A lone leucine sat in a loop of the target, between a strand and a helix that both carried glutamates. That surface belonged to a cofilin family protein from Streptomyces, and facing it was an 88-residue minibinder. Every structure and binding outcome here was computed, and none was measured in an experiment.

The target: MSSPTGLSEGSLASLQHMREQREINTVVLRYAGAQGVLLPEAEGNLTHDELVESLPADEPRLIVHELAYASPEGTRRHAQLLIFWMPPDAGEQEQAYTDGFTALKEFLPDVHVHLTARRASQLEHRRLVALAG

The starting binder: MPKTLRVSVEKIKGFGKMYRFSVRSDGSHRRRVFRASSIDLLLKMMEAIVKNTLGDERIGKLALEEFVKISKDIEDGEVLVFVLEVDQ

Here is the predicted structure of the unmutated complex.
């Protein structure tokens, strides 16, 4: 299995933990320093609201999060989301995170829902459910 | 009866910046376990989880204050346990 450019062994391990362990529904990734290596910052179980409340106000992040929701027919469903948190003051890091977002889309072909959010309101539960279908 | 929340924080041996955070309510089978290498993110997650678990924003802030006080002295491999209580 090949690694995308800049995705560390730790990031790959955290993403694999999420695929293998039901109690891990969230992986938060950040770039470390000038080397442009994407590292795991946190992994665990967060509700959607807890994830949104924890996001840094002025720093970008890449997040893989499993959303649990009900279909219009009432069936319980899960969707994995790739979220690019890119607040307005991302500064010099914007291009690195944009490149990382693109690379993660290719590395995670089974994650079909991708979104960019610049404000917390763009991550409201109803919007995410609509995107997941 | 008062609600209680058991929180444990471990400084993971050999990884200086890695912490394991675990939260469990009395009477709940649900336990939340998190690992983080960013102290700032860990603190934000801890506050959010405690607030949402107990429904009291004040308790979230108290848990954060307690964690900061204790984390100065926590050694590699050490586990600290907090019990937070909310009178209803």
């Amino acid at each position: 299995m090949s690694s995308p450019t800049g995705l560390s062994e730790g990031s790959l391990a955290s993403l694999q933990h999420m695929r293998e362990q039901r109690e891990i529904n969230t992986v938060v990734l950040r770039y470390a320093g000038a080397q442009g290596v994407l590292l795991p910052e946190a992994e665990g179980n967060l509700t959607h609201d807890e994830l949104v409340e924890s996001l840094p106000a002025d720093e970008p992040r890449l997040i893989v999060h499993e959303l649990a929701y009900a279909s219009p027919e009432g069936t319980r469903r899960h969707a994995q989301l790739l979220i690019f948190w890119m607040p307005p003051d991302a500064g010099e890091q914007e291009q690195a995170y944009t490149d990382g977002f693109t690379a993660l889309k290719e590395f995670l072909p089974d994650v079909h829902v991708h979104l960019t959010a610049r404000r917390a309101s763009q991550l409201e539960h109803r919007r995410l459910v609509a995107l997941a279908g | 009866m008062p609600k209680t929340l058991r929180v444990s924080v471990e400084k993971i041996k050999g990884f200086g910046k890695m912490y394991r955070f675990s939260v469990r309510s009395d009477g709940s089978h649900r336990r939340r376990v998190f690992r983080a290498s960013s102290i700032d993110l860990l603190l934000k997650m801890m506050e959010a989880i405690v607030k949402n678990t107990l429904g009291d924003e004040r308790i979230g802030k108290l848990a954060l204050e307690e964690f900061v006080k204790i984390s100065k002295d926590i050694e590699d491999g050490e586990v600290l346990v907090f019990v937070l209580e909310v009178d209803q």

The binder's third strand and the following loop paired with the target's backbone at Glu41 and Glu43. Binder Phe34 lay against that leucine, Leu46, while the binder's first helix covered target Ala42, Glu50 and Ser54. Each round placed substitutions in the best binder so far, the running best.

Round one changed arginine 30 to glutamine, leucine 41 to glutamine and alanine 48 to asparagine. Predicted affinity declined, and the complex could not be modelled reliably. Binder Leu41 had touched target Val28 and Glu41, so a polar amide there may have spoiled a greasy contact, though the other substitutions could also have been responsible.

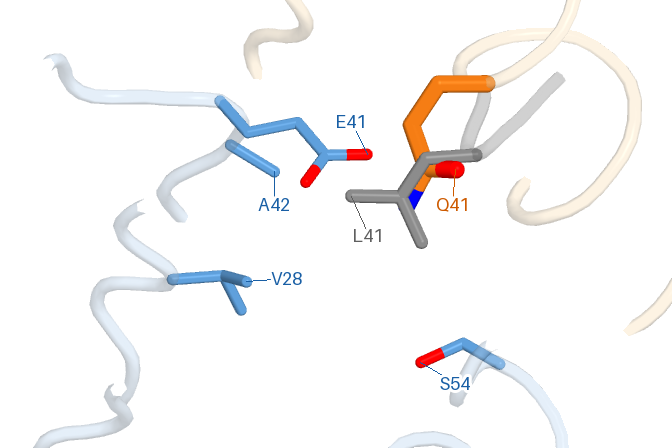
Leucine 41 to glutamine near target Val28, Glu41, Ala42 and Ser54, with the old side chain gray, the new one orange and the target's residues blue. Here and below, any dashes link polar atoms that lie close in one sampled model; some don't hold up in repeat predictions, and the text doesn't count them.

Round two, arginine 30 to tyrosine with methionine 45 to isoleucine, gave a likely looser binder, with no trustworthy placement. Binder Arg30 had only grazed the target, whereas Met45 had reached target Ala42 and Leu46. Shorter, branched isoleucine perhaps could not follow.

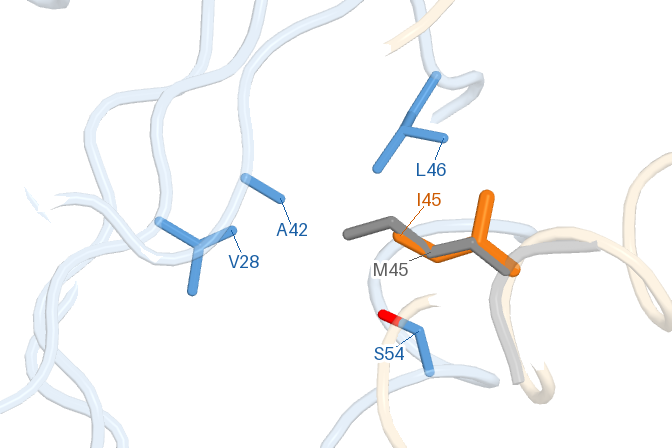
Methionine 45 to isoleucine near target Val28, Ala42, Leu46 and Ser54.

In round three, phenylalanine 34 to aspartate and serine 38 to valine appeared to impair modelled binding, leaving the pose uncertain. The ring had covered target Gly44, Asn45 and Leu46, and the serine had hydrogen-bonded to target Glu41. Aspartate brought negative charge to an acidic surface, and valine had no hydroxyl to offer.

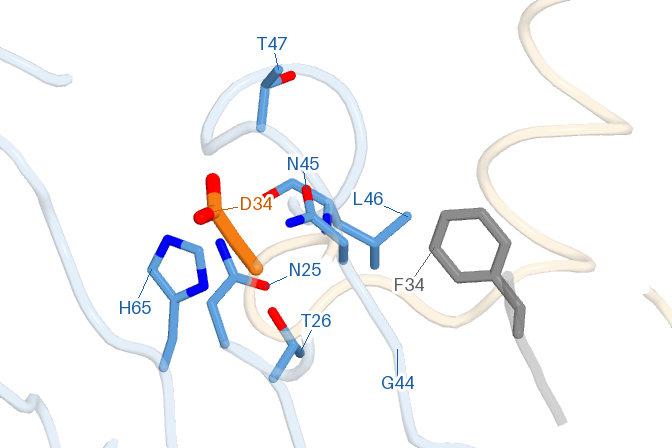
Phenylalanine 34 to aspartate, laid onto the earlier pose, near target Gly44, Asn45 and Leu46.

Round four took arginine 35 to glutamine and methionine 45 to glutamine, and predicted binding moved neither up nor down. Binder Gln35 lost the salt bridge to target Glu43 but kept the backbone hydrogen bond, while Gln45 still reached target Leu46. The salt bridge seemed dispensable.

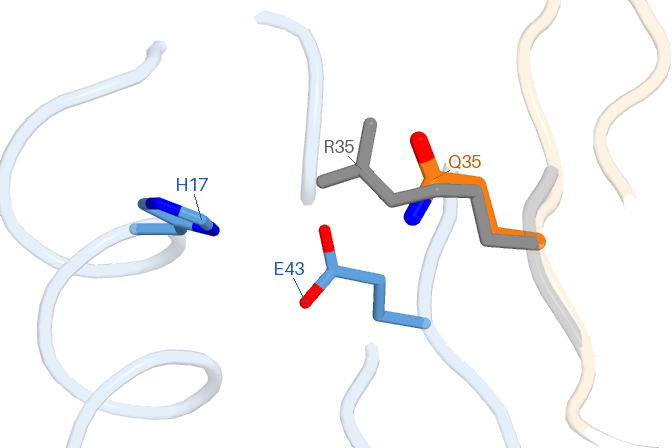
Arginine 35 to glutamine near target His17 and Glu43.

Round five, leucine 41 to methionine with lysine 44 to arginine, likely beat the running best on binding by a wide margin. Binder Met41 left target Val28, stayed on Glu41 and reached Ala42 and Ser54. Binder Arg44 kept target Ser54 and added Pro56. Flexible methionine and the broad guanidinium group plausibly fitted this edge better, and both were carried forward.

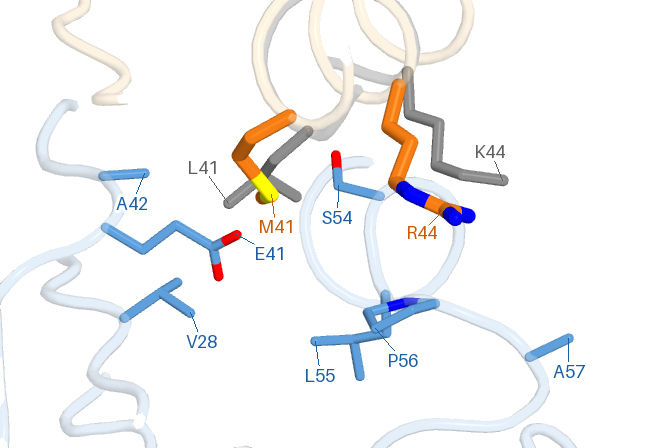
Leucine 41 to methionine and lysine 44 to arginine near target Glu41, Ala42, Ser54 and Pro56.

Round six changed methionine 41 to histidine and threonine 53 to histidine. Predicted affinity fell steeply, and no dependable pose emerged. Binder Thr53 had merely brushed target Glu50, so suspicion fell on the rigid, polar ring replacing the well-packed Met41.

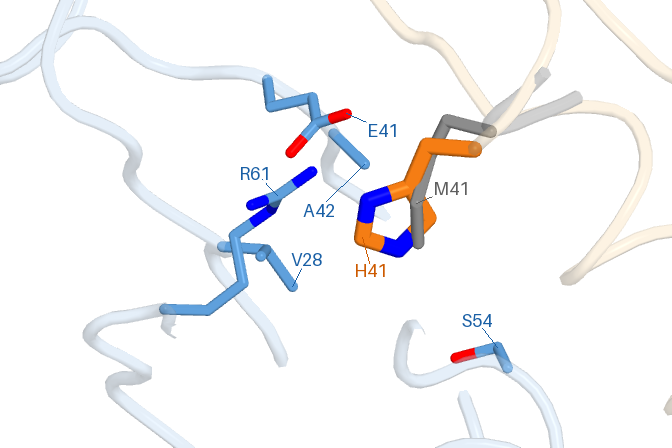
Methionine 41 to histidine near target Val28, Glu41, Ala42, Ser54 and Arg61.

Round seven, methionine 18 to glutamate with alanine 36 to isoleucine, produced a likely tighter binder. Binder position 18 made no lasting contact before or after. Ala36 had by then been only skimming the target, and Ile36 settled onto target Ala42. A branched, nonpolar residue suited a strand, which may have helped. Both substitutions stayed.

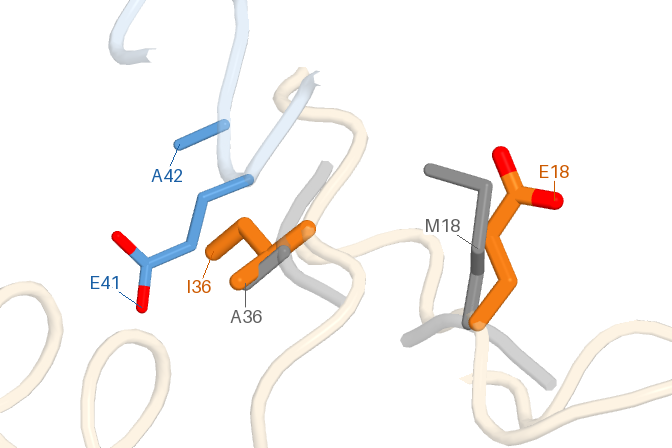
Alanine 36 to isoleucine, shown with methionine 18 to glutamate, and target Glu41 and Ala42.

In round eight, arginine 35 to methionine and methionine 41 to asparagine appeared to damage modelled binding badly. Binder Met35 kept the contacts with target Glu43. Asn41 gained a hydrogen bond to the backbone of target Glu41, but binder Ser38 lost its hold on that residue. The new bond was perhaps poor payment for that loss and for the methionine's nonpolar surface.

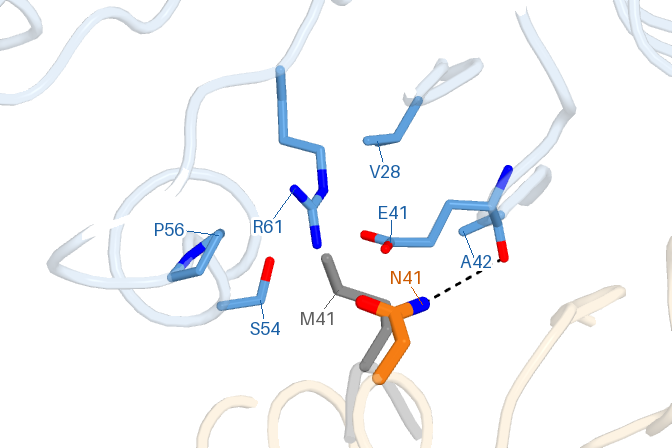
Methionine 41 to asparagine near target Val28, Glu41, Ala42 and Ser54.

Round nine combined phenylalanine 34 to methionine, serine 38 to aspartate and alanine 48 to lysine. Predicted binding went sharply downward, with no credible pose. The ring over target Leu46 was gone, an acid replaced the partner of target Glu41, and a long side chain stood where alanine had fitted against the target's helix. Any of these could have mattered.

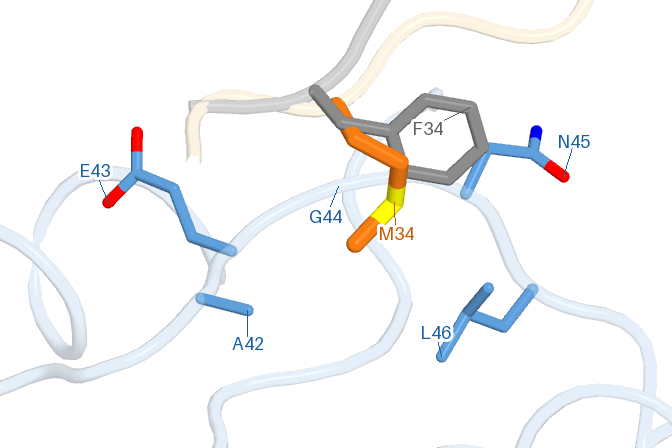
Phenylalanine 34 to methionine near target Gly44, Asn45 and Leu46.

Round ten, serine 38 to asparagine with methionine 45 to serine, likely lost to the running best on binding. Binder Asn38 kept the hydrogen bond to target Glu41 but not the packing, and Ser45 fell short of target Leu46. Since glutamine had been tolerated at 45, length there seemed important.

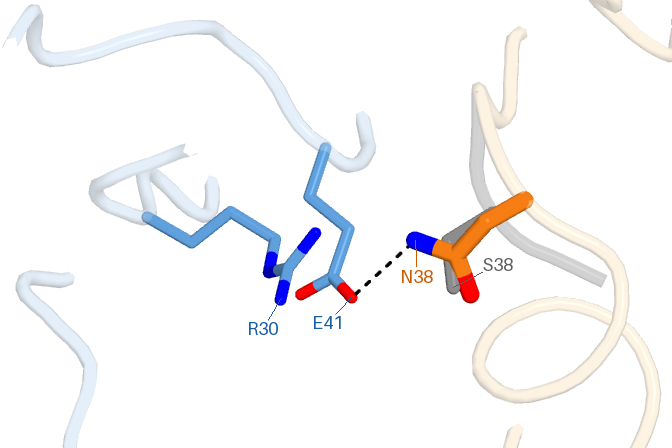
Serine 38 to asparagine near target Arg30 and Glu41.

Round eleven brought lysine 17 to leucine, asparagine 52 to arginine and isoleucine 70 to glutamate. Predicted affinity stayed about level, so none was kept. Binder Leu17 found target Pro40, Glu41 and Glu43, Arg52 formed salt bridges with target Asp49 and Glu53, and Glu70 remained outside the interface. Binder Ser38 let go of target Glu41, possibly cancelling the gains.

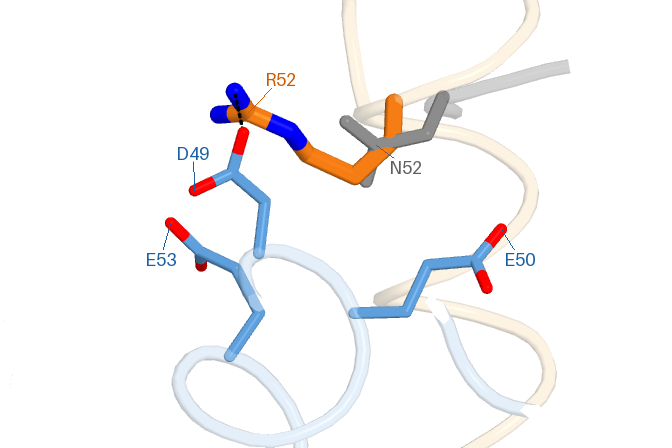
Asparagine 52 to arginine near target Asp49, Glu50 and Glu53.

Round twelve, arginine 35 to lysine, asparagine 52 to phenylalanine and alanine 63 to arginine, gave a binder expected to hold more tightly. Binder Lys35 preserved the contacts with target Glu43, and Arg63 made no stable contact. Phe52 gave up a hydrogen bond to target Glu53 and spread across Asp49, Glu50 and Glu53. Even acidic residues have carbon stems for a ring to rest on, which may explain the gain. All three were carried forward.

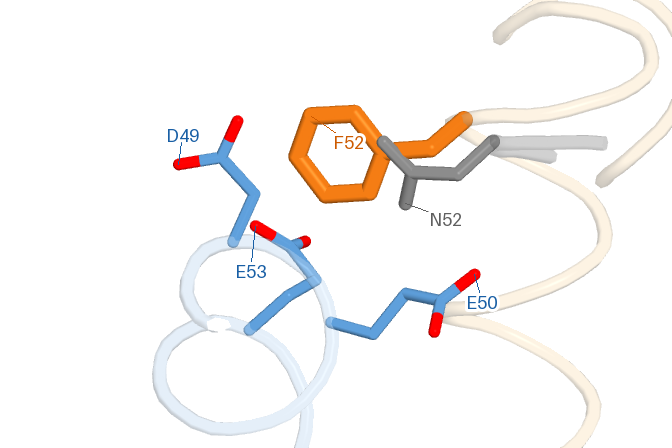
Asparagine 52 to phenylalanine near target Asp49, Glu50 and Glu53.

In round thirteen, alanine 48 to valine and phenylalanine 52 to leucine appeared to weaken modelled binding greatly. Binder Val48 kept alanine's partners, but Leu52 no longer reached target Glu53, and binder Ile49 slipped off target Leu46. The smaller leucine may have covered too little, or valine may have wedged the helices apart.

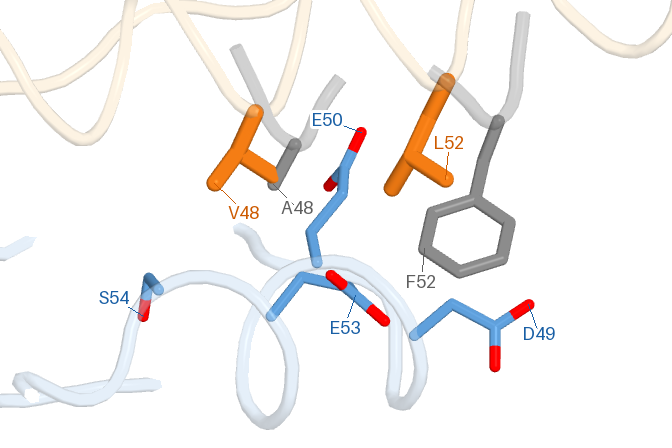
Alanine 48 to valine and phenylalanine 52 to leucine near target Asp49, Glu50, Glu53 and Ser54.

Round fourteen changed isoleucine 36 to phenylalanine, serine 37 to phenylalanine and alanine 48 to proline. Predicted binding headed steeply down. Binder Phe36 still touched target Ala42, while Phe37 traded a hydrogen bond to target Pro40's backbone for packing. Pro48 lost target Glu50 and Ser54 and probably strained its own helix.

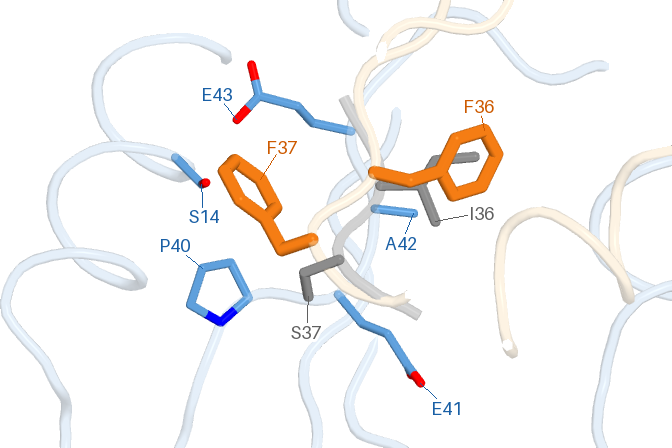
Serine 37 to phenylalanine and isoleucine 36 to phenylalanine near target Pro40, Glu41 and Ala42.

Round fifteen, arginine 32 to phenylalanine with serine 38 to aspartate, likely lost heavily on binding, and its placement was unresolved. Binder Arg32 had hydrogen-bonded to target Asn45's backbone and formed a salt bridge with Glu50. Phenylalanine's ring could do neither, and Asp38 presumably repelled target Glu41.

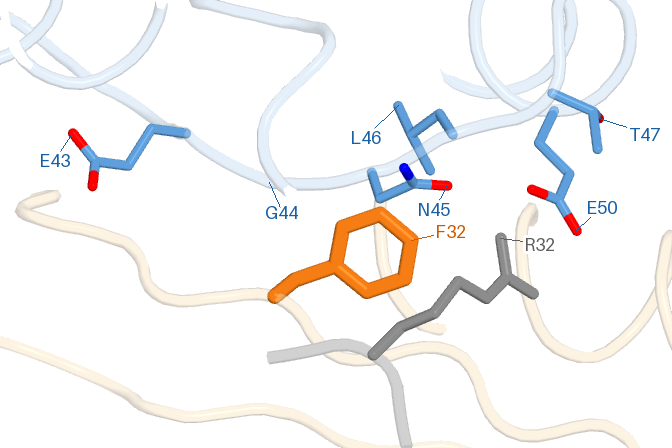
Arginine 32 to phenylalanine, laid onto the earlier pose, near target Asn45, Leu46 and Glu50.

Round sixteen took phenylalanine 34 to tryptophan and alanine 48 to serine, and predicted affinity declined. Both new side chains gained hydrogen bonds to the target's backbone, Trp34 at Asn45 and Ser48 at Glu50. However, binder Met45 left target Ala42, and binder Arg44 came near the like-charged target Arg61. These shifts offered only a tentative explanation.

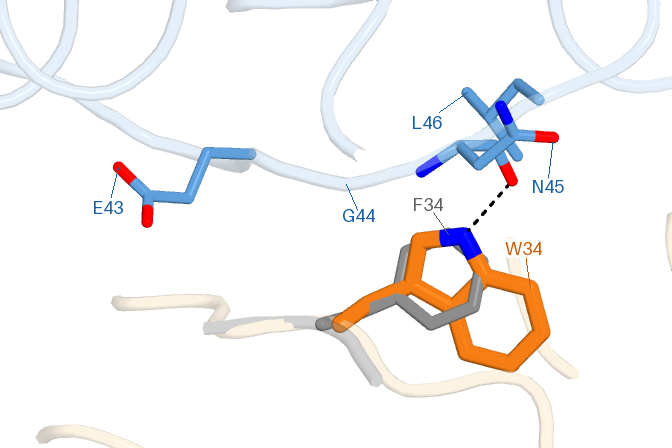
Phenylalanine 34 to tryptophan near target Glu43, Gly44, Asn45 and Leu46.

The overall best came from round twelve and carried the substitutions of rounds five and seven too. It had a confidently modelled interface and was predicted to bind far better than the start.

Its sequence: MPKTLRVSVEKIKGFGKEYRFSVRSDGSHRRRVFKISSIDMLLRMMEAIVKFTLGDERIGKLRLEEFVKISKDIEDGEVLVFVLEVDQ

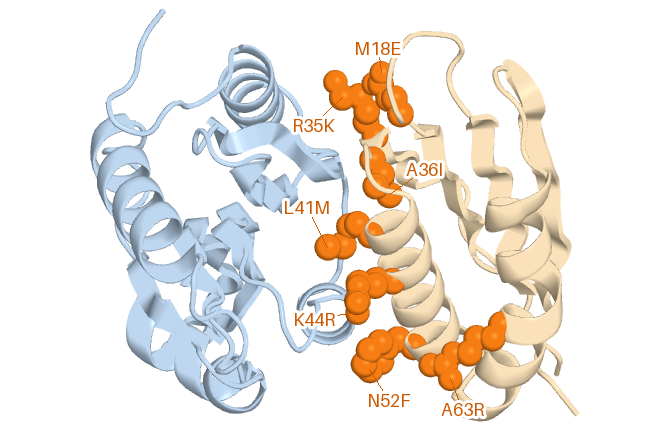
The final complex, with the target pale blue, the binder pale orange and side chains that differ from the start as orange spheres.

So what did this target want? Substitutions always came in groups, so each preference remained an inference. Along the binder's strand and loop, the predictions favored Arg32 reaching target Glu50, Phe34 over target Leu46, Ile36 on target Ala42, and small serines at 37 and 38 hydrogen-bonding to target Pro40 and Glu41. Position 35 paired through its backbone, and its side chain seemed freer to vary.

On the binder's helix, they favored flexible, nonpolar Met41, Arg44 reaching target Pro56, a long unbranched side chain at 45, tiny Ala48, and a broad ring at 52 across the target's acidic helix. They argued against polar residues at 41, acids at 34 or 38, and anything larger than alanine at 48. Despite all the target's charge, close packing with the existing hydrogen bonds intact fared better in the predictions than added salt bridges.